Researcher: The target is an ABM domain-containing protein from Candidatus Tectomicrobia: MLTFTAKLTIKAGYEDEFECIMRMAVPKVREEPGNHAYIFHRSTDNPRVFMFYEVYENEEAFTAHRAHLKEMGIDLRALLDGSPALEFYEKLL

The starting nanobody, numbered sequentially rather than by an antibody scheme, is: QVQLVESGGGLVQPGRSLRLSCAASGYINRYAEMAWYRQAPGKQRELVASIYGTFFPDYADSVKGRFTISRDNGKNTVYLQMNSLKPEDTAVYYCNVDRGKYWGQGTQVTVSS

Structure prediction before any mutation:
Amino acid sequence: MLTFTAKLTIKAGYEDEFECIMRMAVPKVREEPGNHAYIFHRSTDNPRVFMFYEVYENEEAFTAHRAHLKEMGIDLRALLDGSPALEFYEKLL
Amino acid sequence: QVQLVESGGGLVQPGRSLRLSCAASGYINRYAEMAWYRQAPGKQRELVASIYGTFFPDYADSVKGRFTISRDNGKNTVYLQMNSLKPEDTAVYYCNVDRGKYWGQGTQVTVSS
């Protein structure tokens, strides 16, 4: 299993657009055969900061997820302030 | 402690290619972020490319399609393949690990006729 958090900072003024796009996309991501978790969060401290908790079967499943976002026409880079920050985890229980 | 050593810089003509290498000593988690930054004279240091593990690269718009980042965990090394070089790519290129935690000394890349 590939487990990570992805922290995204959104360009000022685009927060609502990003949230709207991802609210539509999240259910579709959860339908991916290789996705095991896709949970969407907003920071309680900084309204421009969002976090995804993500679990994939393996690296290939994550690569398929990236292709799926592209097929849906989602260009997160256009809305991001900087690049995603990822932290990877090993499931213990 | 992690030490980073860049190599592969040099003087090349526009349109040519260079391959930069950054060898790390010490432990780096196989998923940790490795990246290339560059700094031109009088400019701020900017991200060029980054990679998580061997499978999640990302690129600055100015280099997308021309540069490729790759990582060999067996050699504890990150590479930057720079194709179709332009004078605007002239800078000192720095290797970075863990989003700013460890930096190399830099390697000069100069693109000029």
């Amino acid at each position: 299993m590939l487990t990570f958090t992805a922290k995204l900072t959104i360009k000022a003024g685009y927060e609502d657009e990003f949230e709207c796009i991802m609210r539509m996309a999240v259910p579709k991501v959860r339908e991916e055969p290789g996705n095991h978790a896709y949970i969407f969060h907003r920071s309680t401290d900084n309204p421009r900061v969002f976090m995804f908790y993500e679990v994939y079967e393996n690296e290939e499943a994550f690569t398929a997820h990236r292709a799926h976002l592209k097929e849906m026409g989602i260009d997160l880079r256009a809305l991001l302030d900087g690049s995603p920050a990822l932290e990877f985890y090993e499931k213990l229980l | 402690q992690v030490q980073l050593v860049e190599s592969g810089g040099g003087l090349v003509q526009p349109g040519r290619s260079l391959r930069l290498s950054c060898a790390a000593s010490g432990y780096i988690n196989r998923y940790a972020e490795m990246a290339w930054y560059r700094q031109a004279p009088g400019k701020q240091r900017e991200l060029v490319a980054s990679i998580y593990g061997t499978f999640f690269p990302d690129y600055a718009d100015s280099v997308k399609g021309r540069f490729t980042i790759s990582r060999d965990n067996g050699k504890n090394t990150v590479y930057l393949q720079m194709n179709s070089l332009k004078p605007e790519d002239t800078a000192v290129y720095y290797c970075n690990v863990d989003r700013g935690k460890y930096w190399g000394q830099g390697t000069q890349v100069t693109v000029s006729s």

How does it sit?

Modeller: All structures and binding effects here are computed, not measured. The binder's Y31 in CDR1 and Y52, F55 and F56 in CDR2 cover target strand residues L2, L86 and F88 and helix residue F62. Its D58 and D61 form salt bridges with target R77, and R99 in CDR3 reaches target P84.

Researcher: Take Y to W at position 52 and D to L at 58. Y52 packs on target L86 and F88 and hydrogen-bonds to L86's backbone; D58 pairs with target R77. Is predicted binding weaker?

Modeller: Stronger, in fact, so this becomes the current lead. Both polar links go, but W52 keeps its packing, and both new residues reach target P84. Extra nonpolar contact probably compensates, though neither mutation is tested alone.

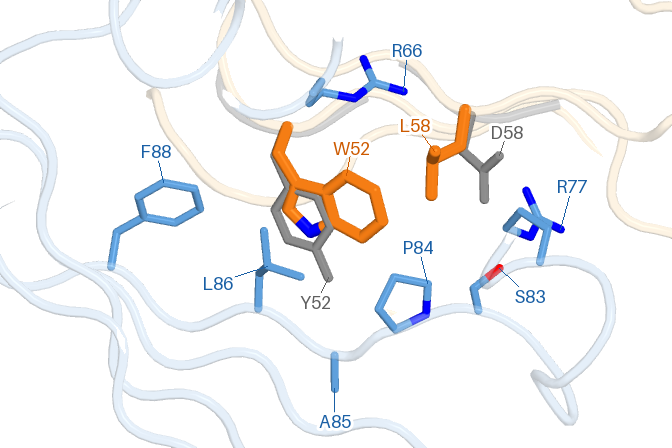
Y to W at 52 and D to L at 58, old side chains gray and new orange, with target R77, P84, L86 and F88 in blue. The close-ups each come from a single predicted structure, whose polar contacts are dashed; the description keeps to bonds found in a majority of the models.

Researcher: Now T to P at position 54, which grazes target E59, and F to L at 56, which contacts target F62, R66 and L86. Is the prediction stronger or weaker?

Modeller: Much weaker, with no reliable pose. Proline may distort the loop, or leucine may underfill the ring's space.

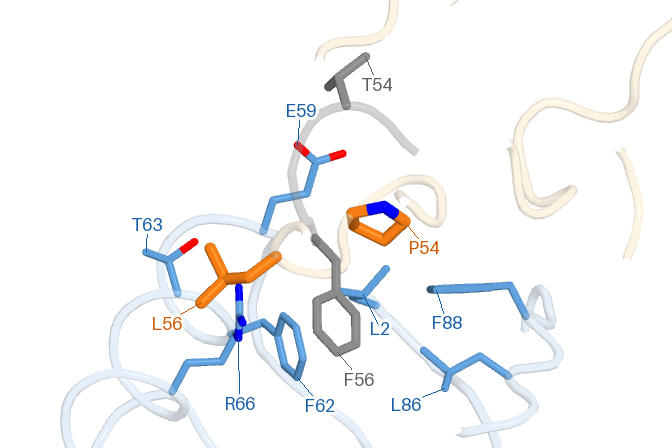
T to P at 54 and F to L at 56, overlaid on the lead's pose near target E59, F62 and L86.

Researcher: Y31 rests on target L2 and F88. With Y to F at position 31, would predicted binding suffer?

Modeller: Yes, badly, and the placement becomes uncertain. Only a hydroxyl is removed, and the packing contacts don't explain the loss.

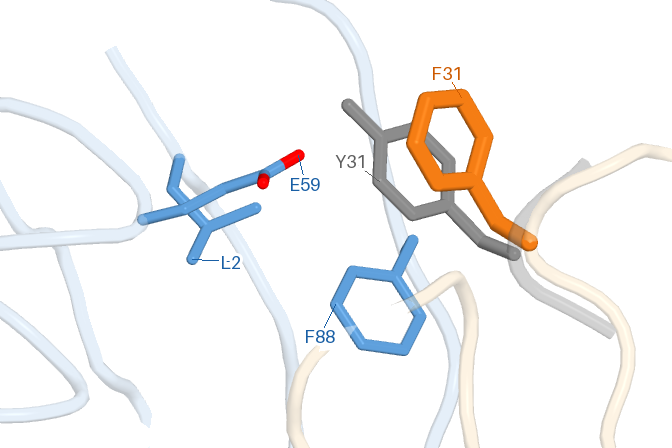
Y to F at 31, overlaid on the lead's pose beside target L2, E59 and F88.

Researcher: Consider T to Y at position 54, near target E59, and R to Y at 99, which hydrogen-bonds to target P84's backbone and touches A85. Is computed binding lower or higher?

Modeller: Far lower, without a dependable pose. Either new ring might crowd the interface.

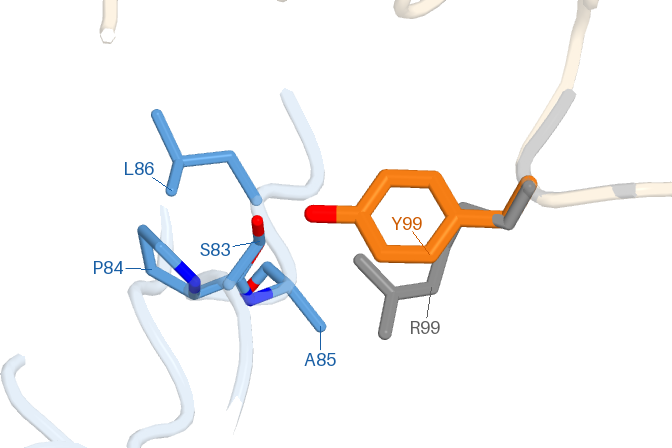
R to Y at 99, overlaid on the lead's pose by target P84 and A85.

Researcher: Does F to V at position 56, replacing the ring against target F62, R66 and L86, weaken predicted binding?

Modeller: Yes, greatly; no convincing arrangement emerges. Valine is hydrophobic but probably too short to span the target's helix and strand.

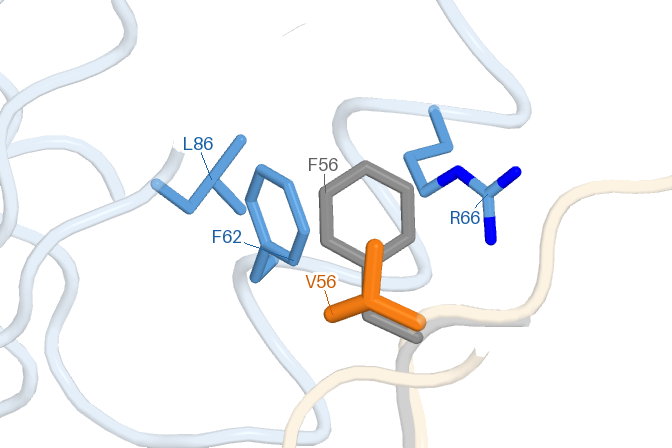
F to V at 56, with target F62, R66 and L86.

Researcher: F55 touches target L2, E59, F62 and F88. Is F to W at position 55 modelled as stronger or weaker?

Modeller: Weaker, and its pose is unsettled. The larger indole may not fit.

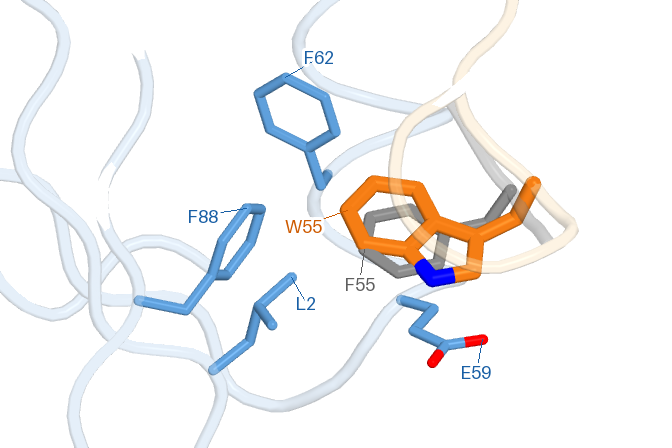
F to W at 55, with target L2, E59, F62 and F88.

Researcher: Suppose F to I at position 55, F to Q at 56 and Y to D at 59. Both rings contact target F62, while Y59 now only brushes target R77. Would predicted binding suffer?

Modeller: Yes, severely, with no trustworthy pose. Polar glutamine on a hydrophobic patch is a plausible cause, but three simultaneous mutations prevent assigning blame.

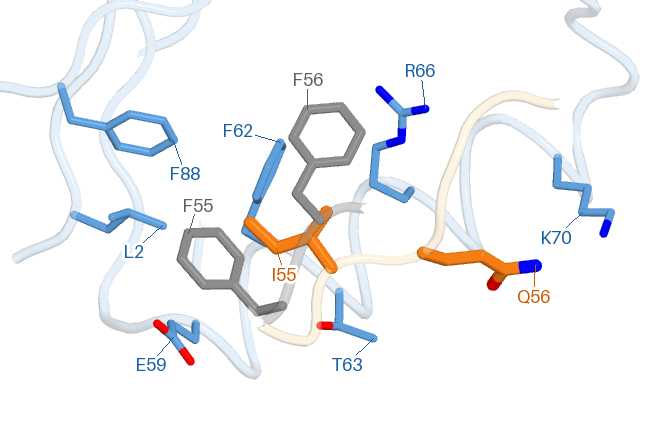
F to I at 55 and F to Q at 56, with target L2, F62, R66 and F88.

Researcher: Next come N to S at position 29, P to W at 57 and L to Y at 58. N29 has no lasting contact, P57's backbone hydrogen-bonds to target R66, and L58 touches target P84. Is expected binding lower or higher?

Modeller: Higher, making this the current lead. W57 lies against target R66 and forms a backbone hydrogen bond with R77, while Y58 covers target L80, G82, S83 and P84. S29 stays uninvolved. Binder Y31 gains a hydrogen bond to target E59, and F56 shifts from target R66 toward P84. The broader aromatic coverage probably helps.

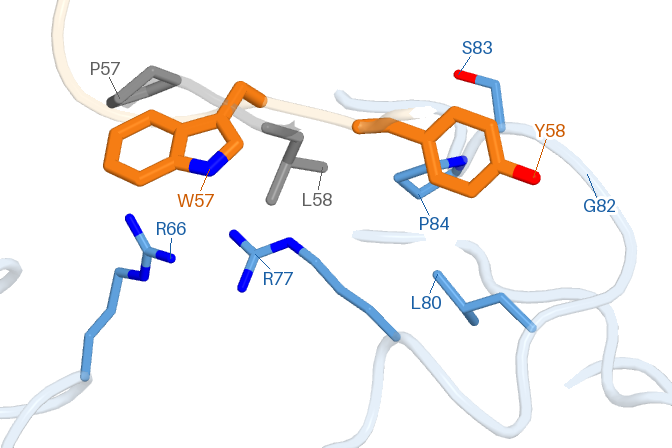
P to W at 57 and L to Y at 58, with target R66, R77 and P84.

Researcher: Binder Y59 has no persistent contact now. Does Y to E at position 59 weaken modelled binding?

Modeller: No, it strengthens it, and the candidate becomes the current lead. The glutamate makes no steady contact either, but W57 now packs on target R77 and binder K64 pairs with target D75. The benefit may be indirect.

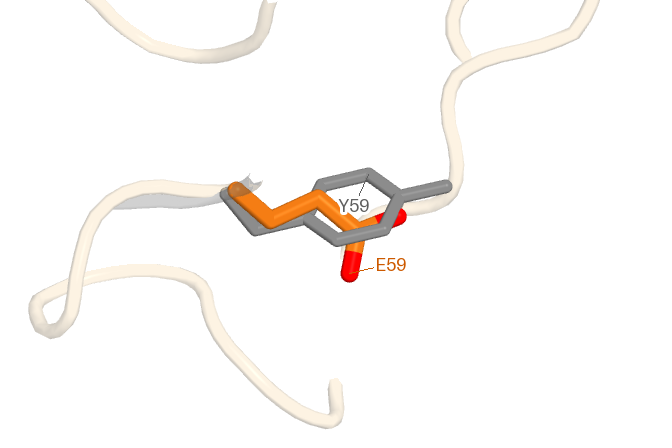
Y to E at 59, with no target residue near enough to draw.

Researcher: Take R to Q at position 30, which forms a salt bridge with target E59, and F to Y at 55, which sits among target L2, E59, F62 and F88. Stronger or weaker in the predictions?

Modeller: Far weaker. Q30 loses the bridge, Y55 loses target F88 and R66, and binder Y31 loses target L2 and E59. Either the missing charge or the added hydroxyl could unsettle this corner.

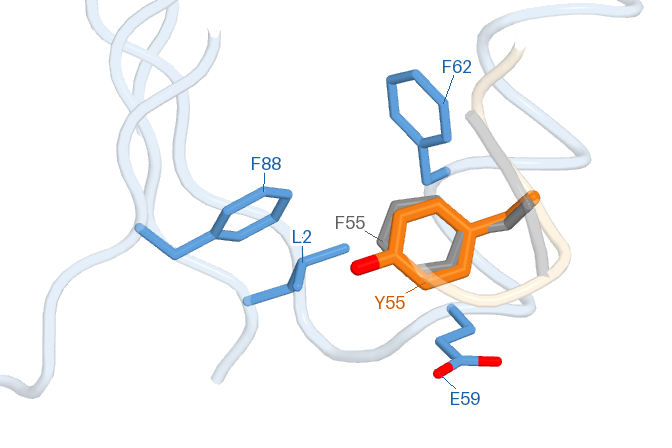
F to Y at 55, with target L2, E59, F62 and F88.

Researcher: Then R to F at position 30, S to A at 50 and F to D at 56. R30 pairs with target E59, S50 skims S83, and F56 contacts F4, F62, P84 and L86. Would computed binding suffer?

Modeller: Yes, heavily, and no clear pose remains. Burying aspartate among nonpolar residues is probably costly, though the other mutations may contribute.

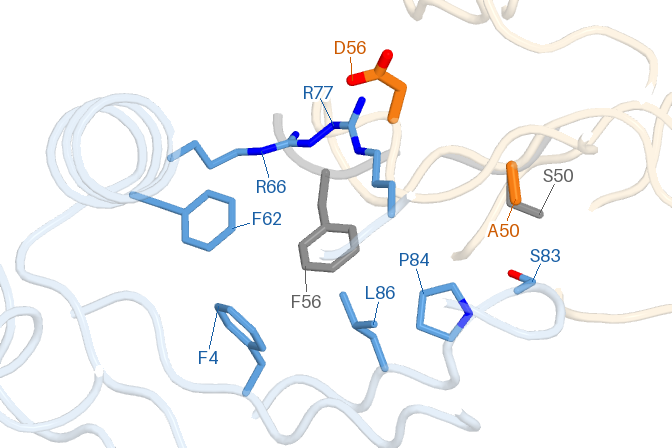
S to A at 50 and F to D at 56, overlaid on the lead's pose near target F62, S83 and L86.

Researcher: Consider W to Y at position 52, W to P at 57 and Y to D at 58. These rings cover target P84, L86 and F88, then R66 and R77, then the L80 to P84 loop, respectively. Is predicted binding lower or higher?

Modeller: Much lower. Y52 hydrogen-bonds to the target backbone and D58 pairs with target R77, but P57 hardly reaches R66. Restored polar links apparently cannot replace the aromatic packing.

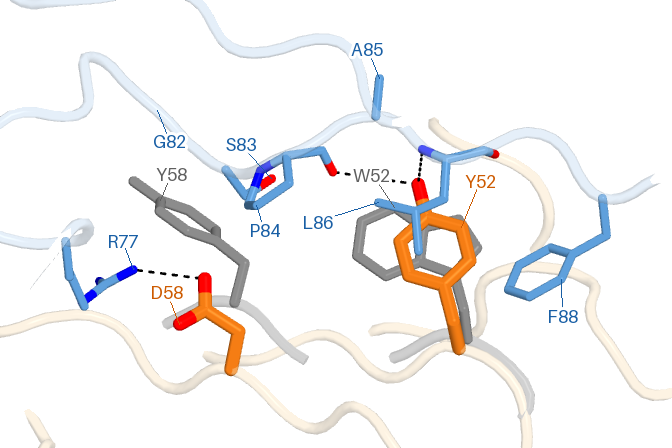
W to Y at 52 and Y to D at 58, with target R77, P84, L86 and F88.

Researcher: R99 still contacts target P84 and A85. Does R to N at position 99 weaken expected binding?

Modeller: It comes out equivalent, so the lead stays. N99 makes no regular contact, suggesting the arginine contributes little.

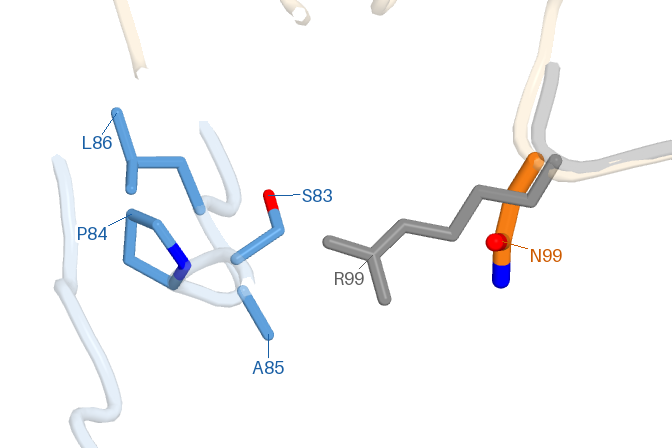
R to N at 99, with target P84 and A85.

Researcher: W52 covers target P84, L86 and F88. Is W to K at position 52 predicted to be stronger or weaker?

Modeller: Much weaker, with no credible placement. A flexible, charged chain probably suits this nonpolar surface poorly.

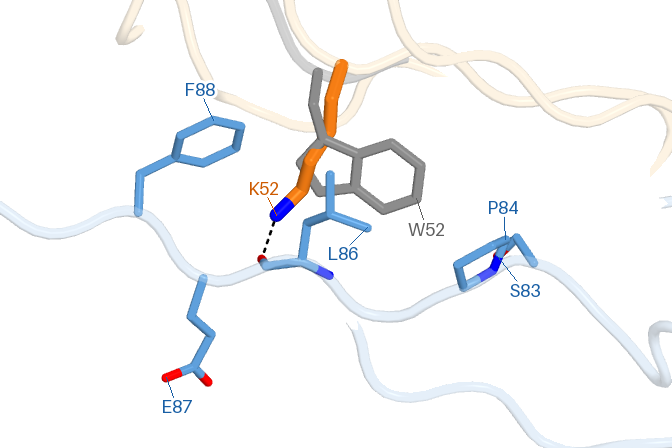
W to K at 52, with target P84, L86 and F88.

Researcher: W57 lies against target R66 and R77. With W to P at position 57 alone, would modelled binding suffer?

Modeller: Yes, sharply. P57 manages only a backbone hydrogen bond to target R77, and a new salt bridge from binder E59 to R77 doesn't compensate. Tryptophan's broad face likely suits the two arginines.

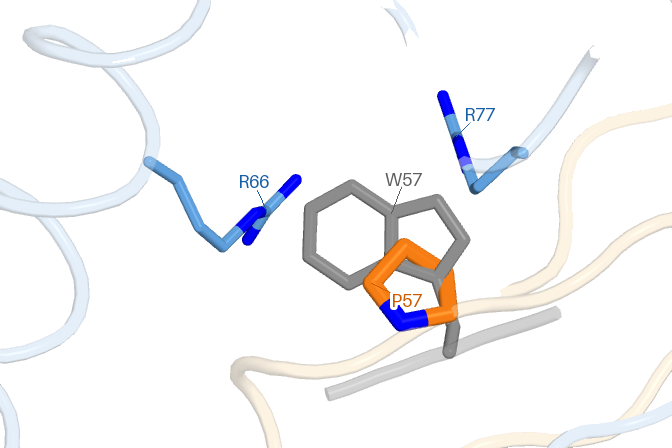
W to P at 57, with target R66 and R77.

Researcher: What about F to I at position 55 alone, where the ring meets target L2, E59, F62 and F88? Is predicted binding lower or higher?

Modeller: Higher, giving a new current lead. I55 keeps target E59, F62 and the backbone hydrogen bond to R66, while binder F56 takes over L2 and F88. The smaller residue seems to make room for its neighbour. This also suggests isoleucine wasn't the problem in the earlier triple mutation.

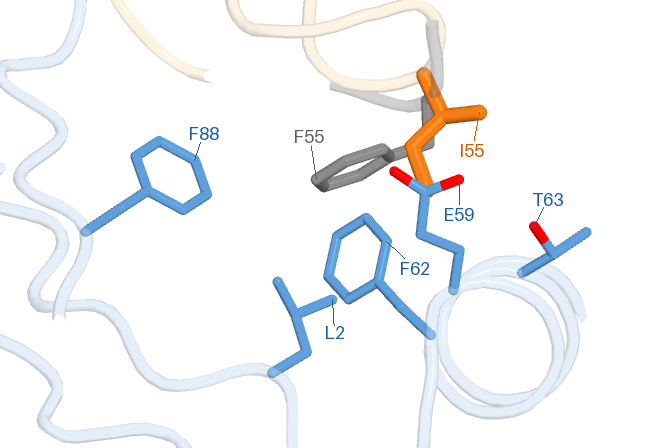
F to I at 55, with target L2, E59, F62 and F88.

Researcher: Y31 packs on target L2 and F88 and hydrogen-bonds to target E59. Does Y to R at position 31 weaken computed binding?

Modeller: Yes, greatly. R31 forms a salt bridge with target E59 and keeps F88, but loses L2. Given the phenylalanine result, both ring and hydroxyl seem to matter.

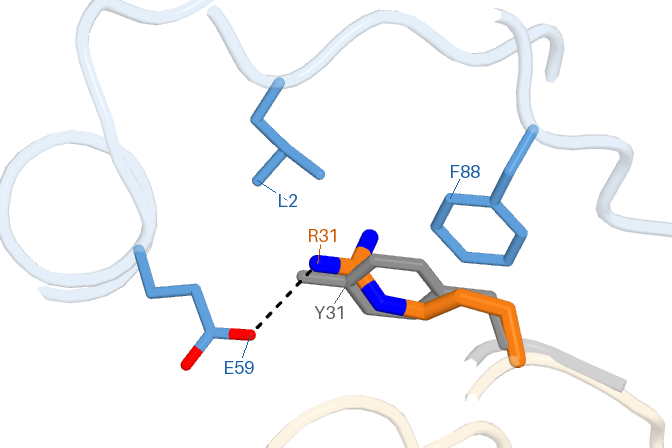
Y to R at 31, with target L2, E59 and F88.

Researcher: Which candidate is best overall?

Modeller: The one carrying S29, W52, I55, W57, Y58 and E59, predicted to bind far better than the start, with a confident interface: QVQLVESGGGLVQPGRSLRLSCAASGYISRYAEMAWYRQAPGKQRELVASIWGTIFWYEADSVKGRFTISRDNGKNTVYLQMNSLKPEDTAVYYCNVDRGKYWGQGTQVTVSS

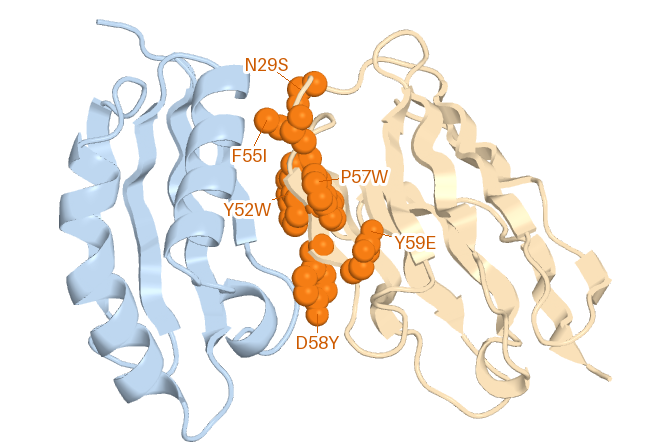
The final complex, target pale blue and binder pale orange, with side chains changed from the start as orange spheres.

Researcher: What does this target want from a binder?

Modeller: The predictions favor aromatic coverage of its hydrophobic patch: binder F56 against target L2, F4, F62, L86 and F88, W52 over P84, L86 and F88, and a compact I55 alongside. They favor Y31 for both packing and hydrogen bonding to target E59, W57 against target R66, and Y58 along the G82 to P84 loop. Binder E59 is preferred to tyrosine, R30's salt bridge looks worth keeping though never tested alone, and position 99 tolerates asparagine. They disfavor small or polar residues at 56, tryptophan at 55, lysine at 52, proline at 57, and trading these packed rings for salt bridges.